Scientist: The target is Ferrous iron transport protein A from Calditrichota, possibly one domain of it: MKKDKPTKILPLSELKPGEEGTISEISDDFDSQDRLMELGLNRGTPVRVIKYAPLGDPMEINIRGYYLSIRKDMARHIRVRRRRRGRHFGN

The starting antibody Fv, numbered sequentially along each chain, is: VH: EVQLLESGGGLVQPGGSLRLSCAASGFTISKYAMSWVRQAPGKGLEWVSAIDDDESDIYYADSVKGRFTISRDNSKNTLYLQMNSLRAEDTAVYYCAKPEFGRDYWGQGTLVTVSS VL: DIQMTQSPSSLSASVGDRVTITCRASQSIYDVLNWYQQKPGKAPKLLIYAATTLQSGVPSRFSGSGSGTDFTLTISSLQPEDFATYYCQQQYEIFLFTFGQGTKVEIK

Modelled complex:
């Protein structure tokens, strides 16, 4: 059994610029779920937060090598597993 | 329609063993994390064990580590909890659960009574 | 492990009362918190997820608030069907989904 550190799950909207995670769940009770999944926001997909707009919303993420702008009220419905060291995403 | 159906509870003496089953329908059990949660009579909910969708991560509450084993048989779409070295404090209704963000599913529970 | 402490353990209230239940996490769990309702002999029912989001089909008199370590479930006007035990649960540590000890809401 793994005893190191439990994997942490947090909302994508709570990641800071430069932090990375792997998408674990999108709320199945969220009416825009299908649209997010069509944009490539699927379980298992790595994501990195790039920046927040000057007013703190929306946030820009890198996913599958491209950049996507997403509002925080939408991002809070996406849960991520936080990665250690923040690597493996394309530059 | 997702359904979870527990079975295998019963009366057992301290030190005995039981295996609980949770038959799943409406989804493929190997694609989702699954858990066991128990509730002693008149007491609160206590998480017991979980297994993730690729079976690489298995977790137990400290109170059951070394005595309980979670597993699943994907060909039967069934989750198991093998309970060994049972103690009186293990007496509870045991629920099978499929935790999901925004919606979760619970079985009806199966009663385990550990009494001499 | 993350400990979840509910308050109060029980309360007595009348139909129409405003009821407030609190839950404290031993460390920050952001908004990764669920609220459940359980009636005797039944499995728990999810009311609120992500601390503040009402599950589909749950009456609007239920609301959740808080983030970080302090969370609140509020029933704005208690109804007869709301007499039950309520639990908070953290899901921040994957597969270590600990519950609060419960709050029993009784008539009177």
């Amino acid at each position: 059994m793994k005893k190191d550190k439990p994997t942490k799950i947090l909302p994508l909207s709570e990641l800071k610029p430069g932090e990375e995670g792997t998408i674990s769940e999108i709320s199945d009770d969220f009416d825009s779920q299908d649209r997010l999944m069509e944009l490539g926001l699927n379980r298992g997909t790595p994501v990195r937060v790039i920046k927040y707009a000057p007013l703190g919303d929306p946030m820009e993420i890198n996913i599958r090598g491209y950049y996507l702008s997403i509002r925080k009220d939408m991002a809070r419905h996406i849960r991520v597993r936080r990665r250690r060291r923040g690597r493996h995403f394309g530059n | 329609e997702v359904q979870l159906l527990e079975s295998g509870g019963g009366l057992v003496q301290p030190g005995g063993s039981l295996r609980l089953s949770c038959a799943a329908s409406g989804f493929t059990i190997s694609k989702y994390a699954m858990s066991w949660v128990r509730q002693a009579p008149g007491k609160g909910l206590e998480w017991v064990s979980a297994i993730d969708d690729d079976e690489s991560d298995i977790y137990y509450a400290d109170s059951v580590k070394g005595r309980f084993t979670i597993s699943r048989d994907n060909s039967k779409n069934t989750l198991y909890l093998q309970m060994n070295s049972l103690r009186a404090e293990d007496t509870a209704v045991y629920y099978c659960a499929k935790p999901e963000f925004g919606r979760d599913y619970w079985g009806q529970g199966t009663l385990v009574t550990v009494s001499s | 492990d993350i400990q979840m402490t509910q308050s109060p353990s029980s309360l007595s209230a009348s139909v129409g009362d405003r009821v407030t239940i609190t839950c404290r996490a031993s460390q920050s769990i952001y908004d990764v918190l669920n609220w459940y309702q359980q009636k005797p002999g039944k499995a728990p029912k999810l009311l609120i997820y992500a601390a503040t989001t009402l599950q589909s089909g749950v009456p609007s008199r239920f609301s959740g608030s808080g983030s970080g370590t302090d969370f609140t479930l509020t029933i704005s006007s208690l109804q007869p069907e709301d007499f039950a035990t309520y639990y908070c649960q953290q899901q921040y540590e994957i597969f270590l989904f600990t519950f609060g000890q419960g709050t029993k809401v009784e008539i009177k």

Colleague: All structures and binding outcomes here are computed, not measured.

Scientist: What happens with heavy Asp54Glu in CDR-H2 and light Thr52Asp in CDR-L2?

Colleague: Computed binding goes up, and both changes are kept. The starting design has no reliable placement on the target. In the mutant, light Asp52 forms a salt bridge with the target's helical Arg76, a charge pairing threonine cannot offer, while heavy Glu54 finds no lasting partner. The bridge may help, but the changes come together, so neither can take the credit.

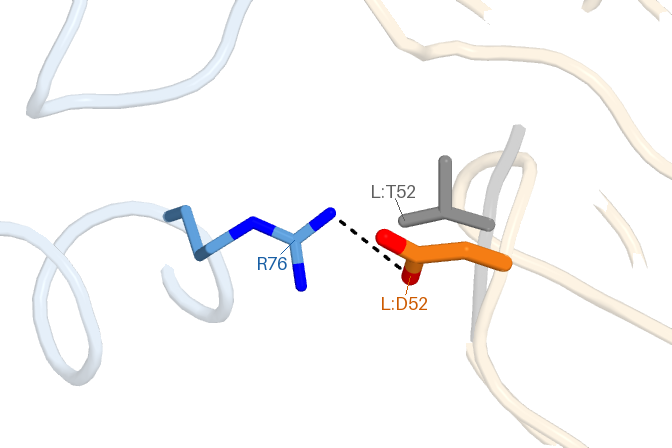
Light Thr52Asp beside target Arg76, with the old side chain gray, the new one orange and target residues blue. These views use one predicted model apiece and draw its polar contacts as dashes; the text goes by what most predictions agree on, which may be fewer bonds.

Scientist: And heavy Glu100Lys, in CDR-H3?

Colleague: It raises computed binding and joins the best design so far. The glutamate sits near a like charge, the target's Asp28. Lysine lies against target Glu25 and Asp28 and forms salt bridges with both, so the gain probably comes from turning repulsion into attraction.

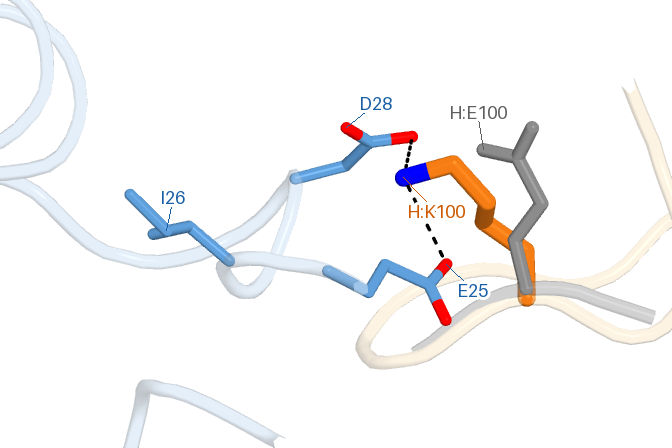
Heavy Glu100Lys with target Glu25, Ile26 and Asp28.

Scientist: What about light Asp31Met in CDR-L1 with light Ala50Val in CDR-L2?

Colleague: Computed binding drops sharply, so neither stays. Both original residues hold the target's Arg76, Asp31 by a salt bridge and Ala50 by a backbone hydrogen bond, and the mutant cannot be placed with confidence. Methionine removes the charge and the branched valine may crowd the site; either could be responsible.

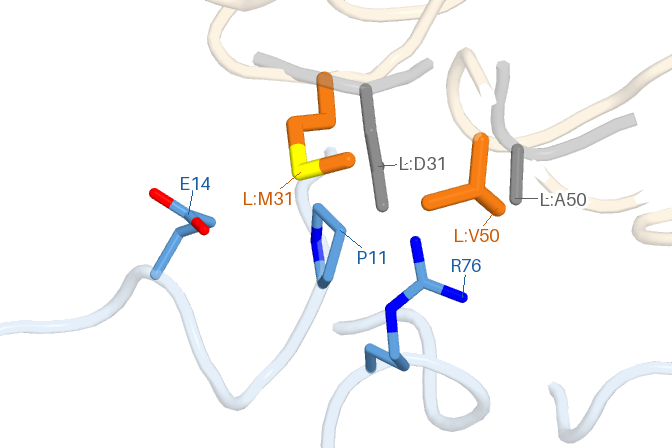
Light Asp31Met and Ala50Val with target Pro11, Glu14 and Arg76.

Scientist: How does heavy Glu54Leu fare with light Ile94Glu, in CDR-L3?

Colleague: Computed binding goes up a lot, and both are carried forward. Light Glu94 keeps the isoleucine's backbone hydrogen bond to target Thr7 and its contact with Ile9. It also rests against target Arg81 and forms salt bridges with Arg43 and Arg81. Heavy position 54 goes from grazing Arg43 to having no stable contact, and heavy Lys100 fits less closely against target Asp28. An acid between arginines is a plausible explanation, though this mutant doesn't separate the changes.

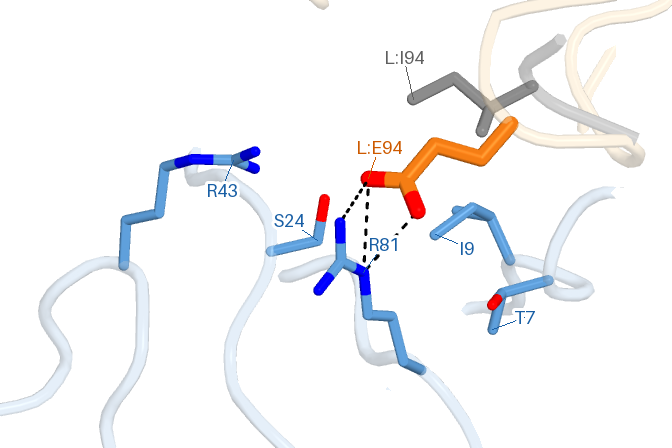
Light Ile94Glu with target Thr7, Ile9, Ser24, Arg43 and Arg81.

Scientist: What does heavy Phe101Leu do in CDR-H3?

Colleague: It sends computed binding far down, so phenylalanine stays. Leucine keeps the backbone hydrogen bonds to target Glu25 and Asp28 and still lies against Glu25, Ser27, His77 and Arg79, so the local contacts don't explain the loss. Elsewhere, heavy Lys100 settles against target Asp28, but heavy Tyr59 leaves Pro6, and heavy Arg103 and light Ser56 each lose a bond to Asp29. Perhaps the broad, hydrophobic ring seats the loop in a way leucine cannot.

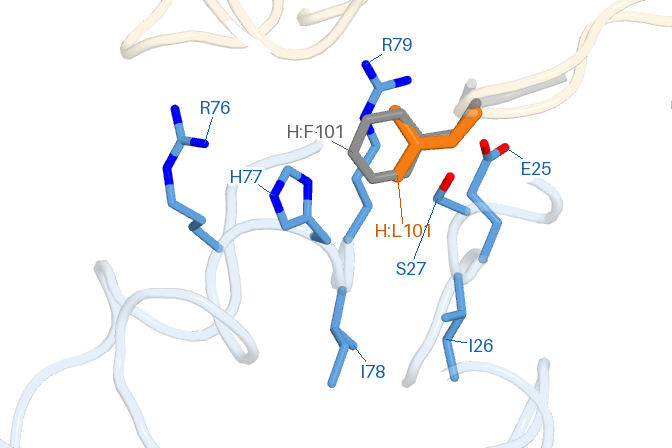
Heavy Phe101Leu among target residues including Glu25, Ser27, His77 and Arg79.

Scientist: Suppose the change is heavy Asp53Glu, in CDR-H2?

Colleague: Computed binding holds about level, and the change isn't adopted. Either acid forms a salt bridge with target Arg43, whose flexible side chain can presumably accommodate the extra length. Light Tyr30 loses its contact with target Pro11 at no evident cost.

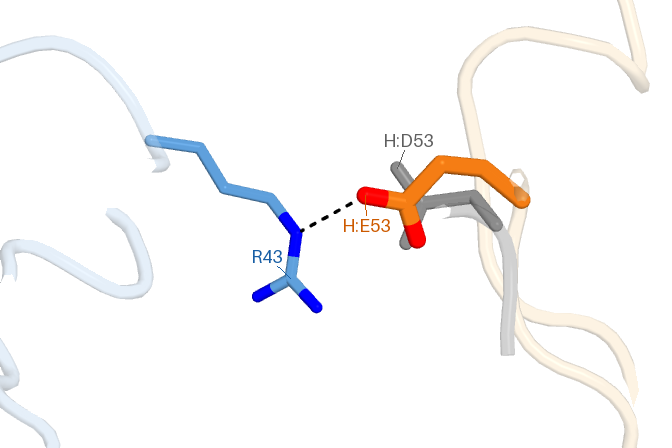
Heavy Asp53Glu with target Arg43.

Scientist: And heavy Asp57Glu, in the same loop?

Colleague: Computed binding hardly moves, so aspartate remains. Its salt bridge to target Lys3 disappears with glutamate, and light Tyr30 again leaves Pro11, while light Asp1 gains a bridge to target Lys5. Charge pairs along this end of the target may be weak or interchangeable.

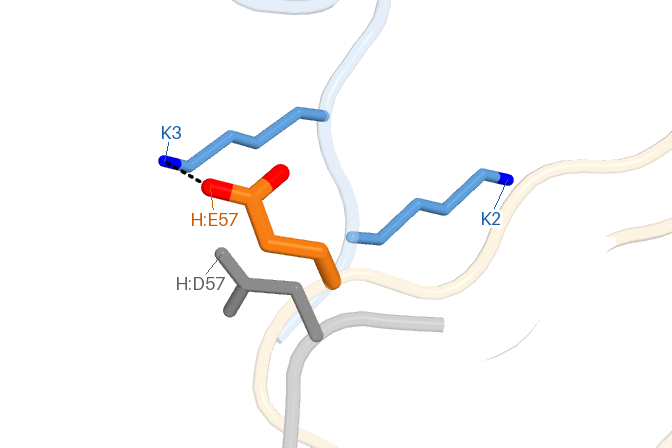
Heavy Asp57Glu with target Lys2 and Lys3.

Scientist: What comes of light Glu93Asp, in CDR-L3?

Colleague: Computed binding is essentially unchanged, and glutamate stays. The shorter acid still lies against target Pro6 and forms the salt bridge with Lys8, so side chain length seems to matter little here.

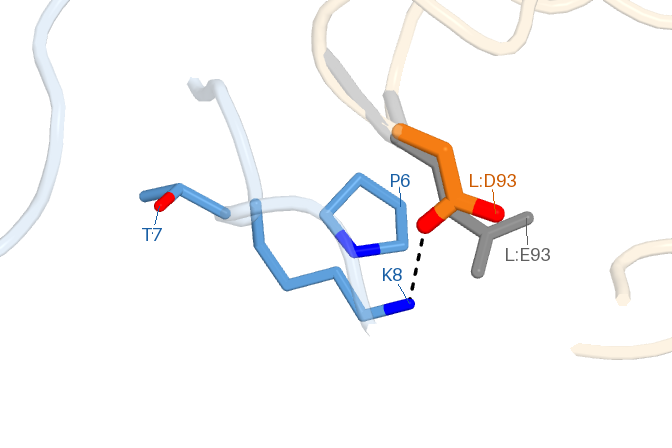
Light Glu93Asp with target Pro6, Thr7 and Lys8.

Scientist: How about light Val32Leu, in CDR-L1?

Colleague: It leaves computed binding about where it is and isn't kept. Valine only brushes target Ile9, Leu10, Pro11 and Arg79, whereas the larger leucine fits against Ile9, Pro11 and Arg79. Light Gln91 also closes on target Arg79, heavy Lys100 closes on Asp28, and light Glu94 gains a hydrogen bond to Ser24. These added contacts bring no clear predicted benefit.

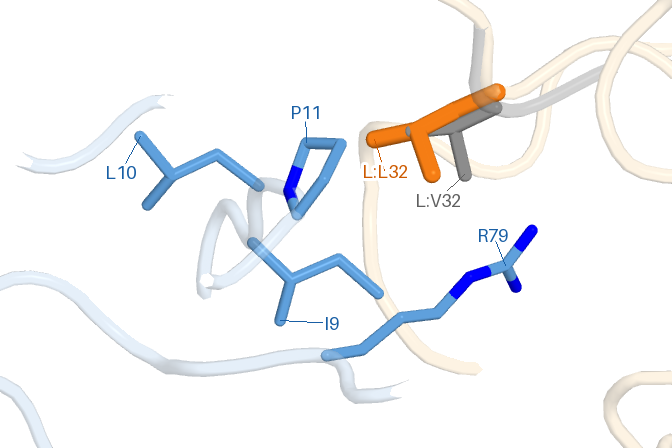
Light Val32Leu with target Ile9, Leu10, Pro11 and Arg79.

Scientist: What if heavy Glu55His, in CDR-H2, is combined with heavy Phe101Leu?

Colleague: Computed binding falls steeply, and both are discarded. Glu55 has no regular partner, and histidine merely skims target Arg81. Leu101 keeps its backbone bonds but loses touch with target His77. New contacts elsewhere, including heavy Tyr59 with target Lys3 and light Val32 with Arg79, don't compensate. Phe101Leu causes a large drop by itself, so it could account for this one, leaving the histidine's effect unknown.

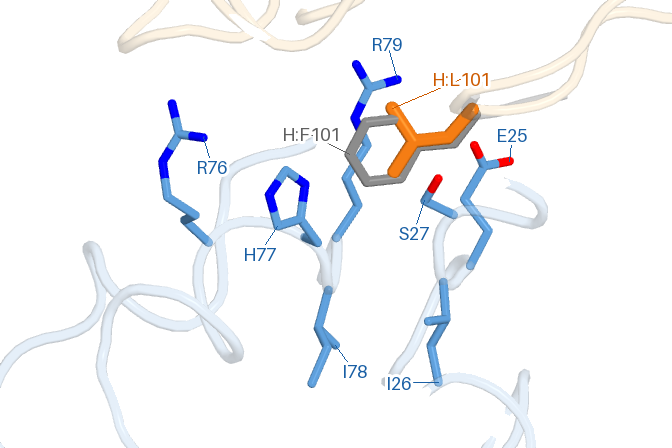
Heavy Phe101Leu with nearby target residues including Glu25, Ser27, His77 and Arg79.

Scientist: And heavy Asp53Glu together with heavy Leu54Asp?

Colleague: There is no real shift in computed binding, and the best design so far stands. Position 53 keeps its salt bridge to target Arg43, and neither leucine nor aspartate at 54 engages the target consistently. Since Asp53Glu alone is also neutral, the leucine appears dispensable.

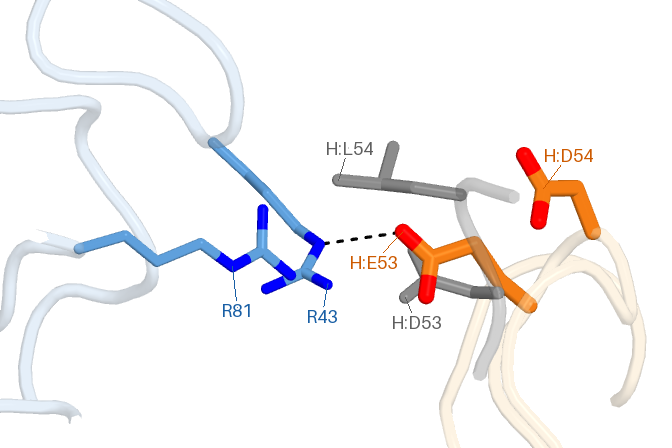
Heavy Asp53Glu and Leu54Asp with target Arg43 and Arg81.

Scientist: What does heavy Ile58Thr do in CDR-H2?

Colleague: Computed binding stays about the same, so isoleucine is retained. It leans on target Lys2, while the smaller, more polar threonine only grazes Met1 and Lys3. That contact with the target's N-terminal stretch probably contributes little.

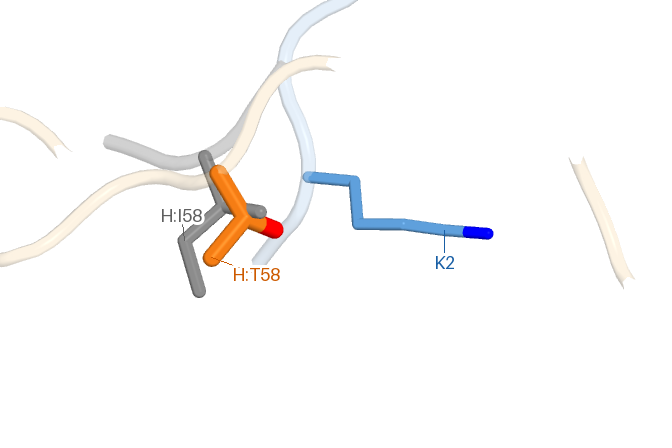
Heavy Ile58Thr with target Lys2.

Scientist: How do light Asp31Leu and the framework change light Tyr49Phe turn out?

Colleague: Down goes computed binding, by a wide margin, and neither is kept. Leu31 contacts target Pro11 but gives up the salt bridge to Arg76. Phe49 still lies against target Asp29 but, lacking the hydroxyl, loses the hydrogen bonds to Ser27 and Asp29. Light Ala50 also loses its bond to Arg76, light Ser56 loses one to Asp29, and light Tyr30 leaves Pro11. Both changes remove polar partners from charged target residues, which likely hurts, but their shares can't be separated.

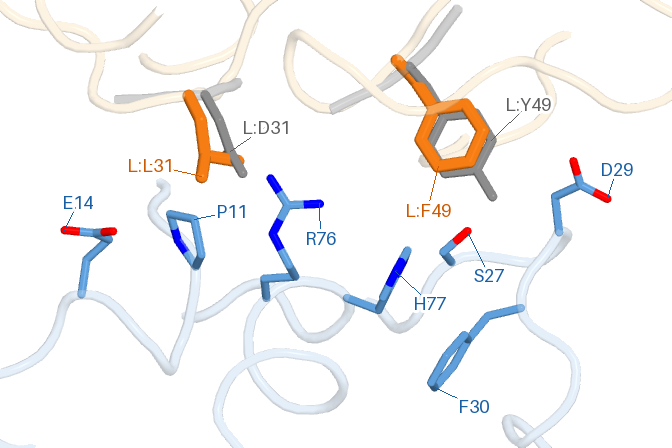
Light Tyr49Phe and Asp31Leu with target residues including Pro11, Ser27, Asp29 and Arg76.

Scientist: What about heavy Tyr59Trp in CDR-H2 with heavy Arg103Lys in CDR-H3?

Colleague: Computed binding is much as before, and the pair isn't taken up. The larger tryptophan extends the tyrosine's contact with target Pro6 to Lys5. Lysine loses the arginine's salt bridge to target Asp29 and only brushes Asp28 and Asp29. Both changes may be mild, or they may offset each other.

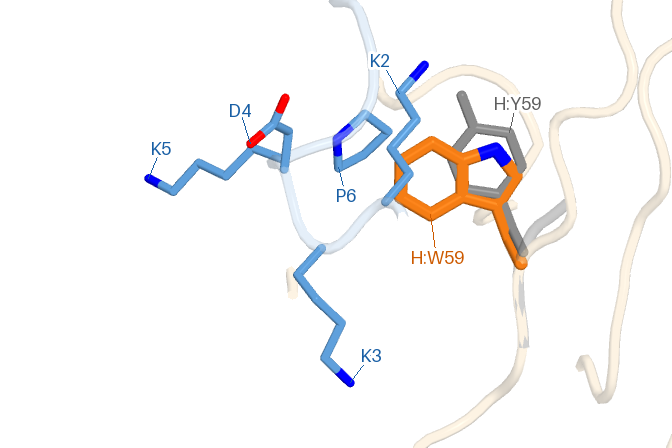
Heavy Tyr59Trp with the target stretch from Lys2 to Pro6.

Scientist: And heavy Phe101His with heavy Gly102Pro, both in CDR-H3?

Colleague: Computed binding goes down heavily, so both are dropped. Histidine loses the phenylalanine's backbone bonds and close fit, keeping only a faint touch on target Glu25. Glycine lightly contacts target Ser27 and Asp29, and proline just reaches Asp28. Heavy Arg103 and light Ser56 each lose a bond to Asp29, and light Tyr49 loses its bond to Ser27, despite gains at light Val32 and Glu94. A smaller, polar ring or a stiffened backbone could each unseat the loop.

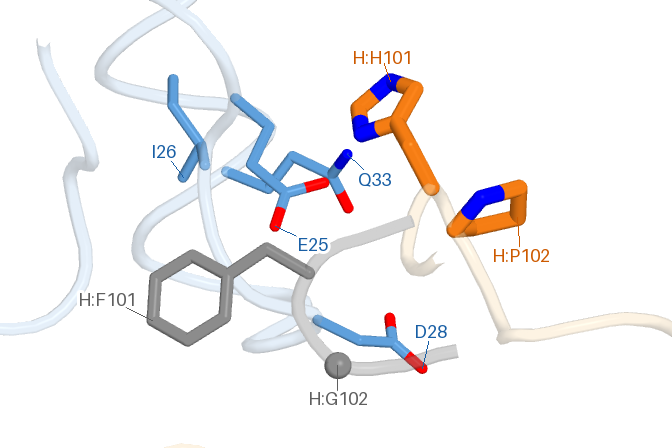
Heavy Phe101His and Gly102Pro, with the old binder laid onto the new pose, near target Glu25, Ile26, Asp28 and Gln33.

Scientist: Which design is best overall?

Colleague: The one that differs from the start by heavy Asp54Leu and Glu100Lys and light Thr52Asp and Ile94Glu. Its computed binding is far higher, though its predicted interface is only moderately confident. Its sequence is: VH: EVQLLESGGGLVQPGGSLRLSCAASGFTISKYAMSWVRQAPGKGLEWVSAIDDLESDIYYADSVKGRFTISRDNSKNTLYLQMNSLRAEDTAVYYCAKPKFGRDYWGQGTLVTVSS VL: DIQMTQSPSSLSASVGDRVTITCRASQSIYDVLNWYQQKPGKAPKLLIYAADTLQSGVPSRFSGSGSGTDFTLTISSLQPEDFATYYCQQQYEEFLFTFGQGTKVEIK

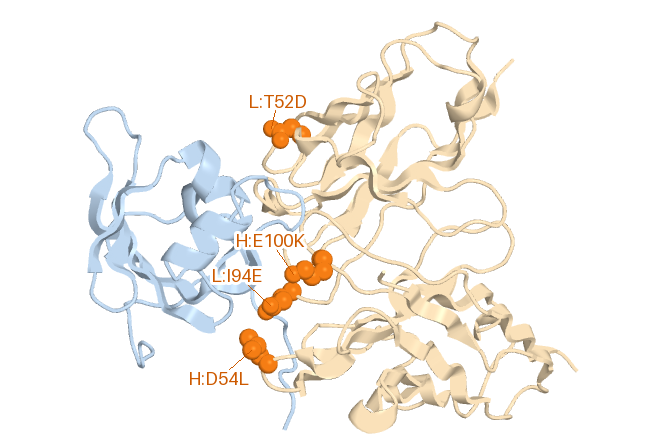
The final complex, with the target pale blue, the binder pale orange and side chains that differ from the start as orange spheres.

Scientist: So what does this target want from a binder?

Colleague: The predictions favor matching its charged patches. Heavy position 100 suits a lysine facing target Glu25 and Asp28. Beside it, heavy 101 is best as phenylalanine, lying across target Glu25, Ser27, His77 and Arg79. These have the clearest support, from single changes.

Evidence from paired changes points to acids at light 31 and 52 for target Arg76, and at light 94 for Arg43 and Arg81. It also favors keeping light Ala50 small, the hydroxyl of light Tyr49 for target Ser27 and Asp29, and the flexible heavy Gly102. Either acid serves at heavy 53 and light 93, while heavy 54, 57 and 58 and light 32 tolerate the alternatives tried.

The predictions argue against an acid at heavy 100 and against giving up heavy Phe101, and, less directly, against proline at heavy 102 or hydrophobic replacements for the polar groups that meet target Arg76 and Asp29.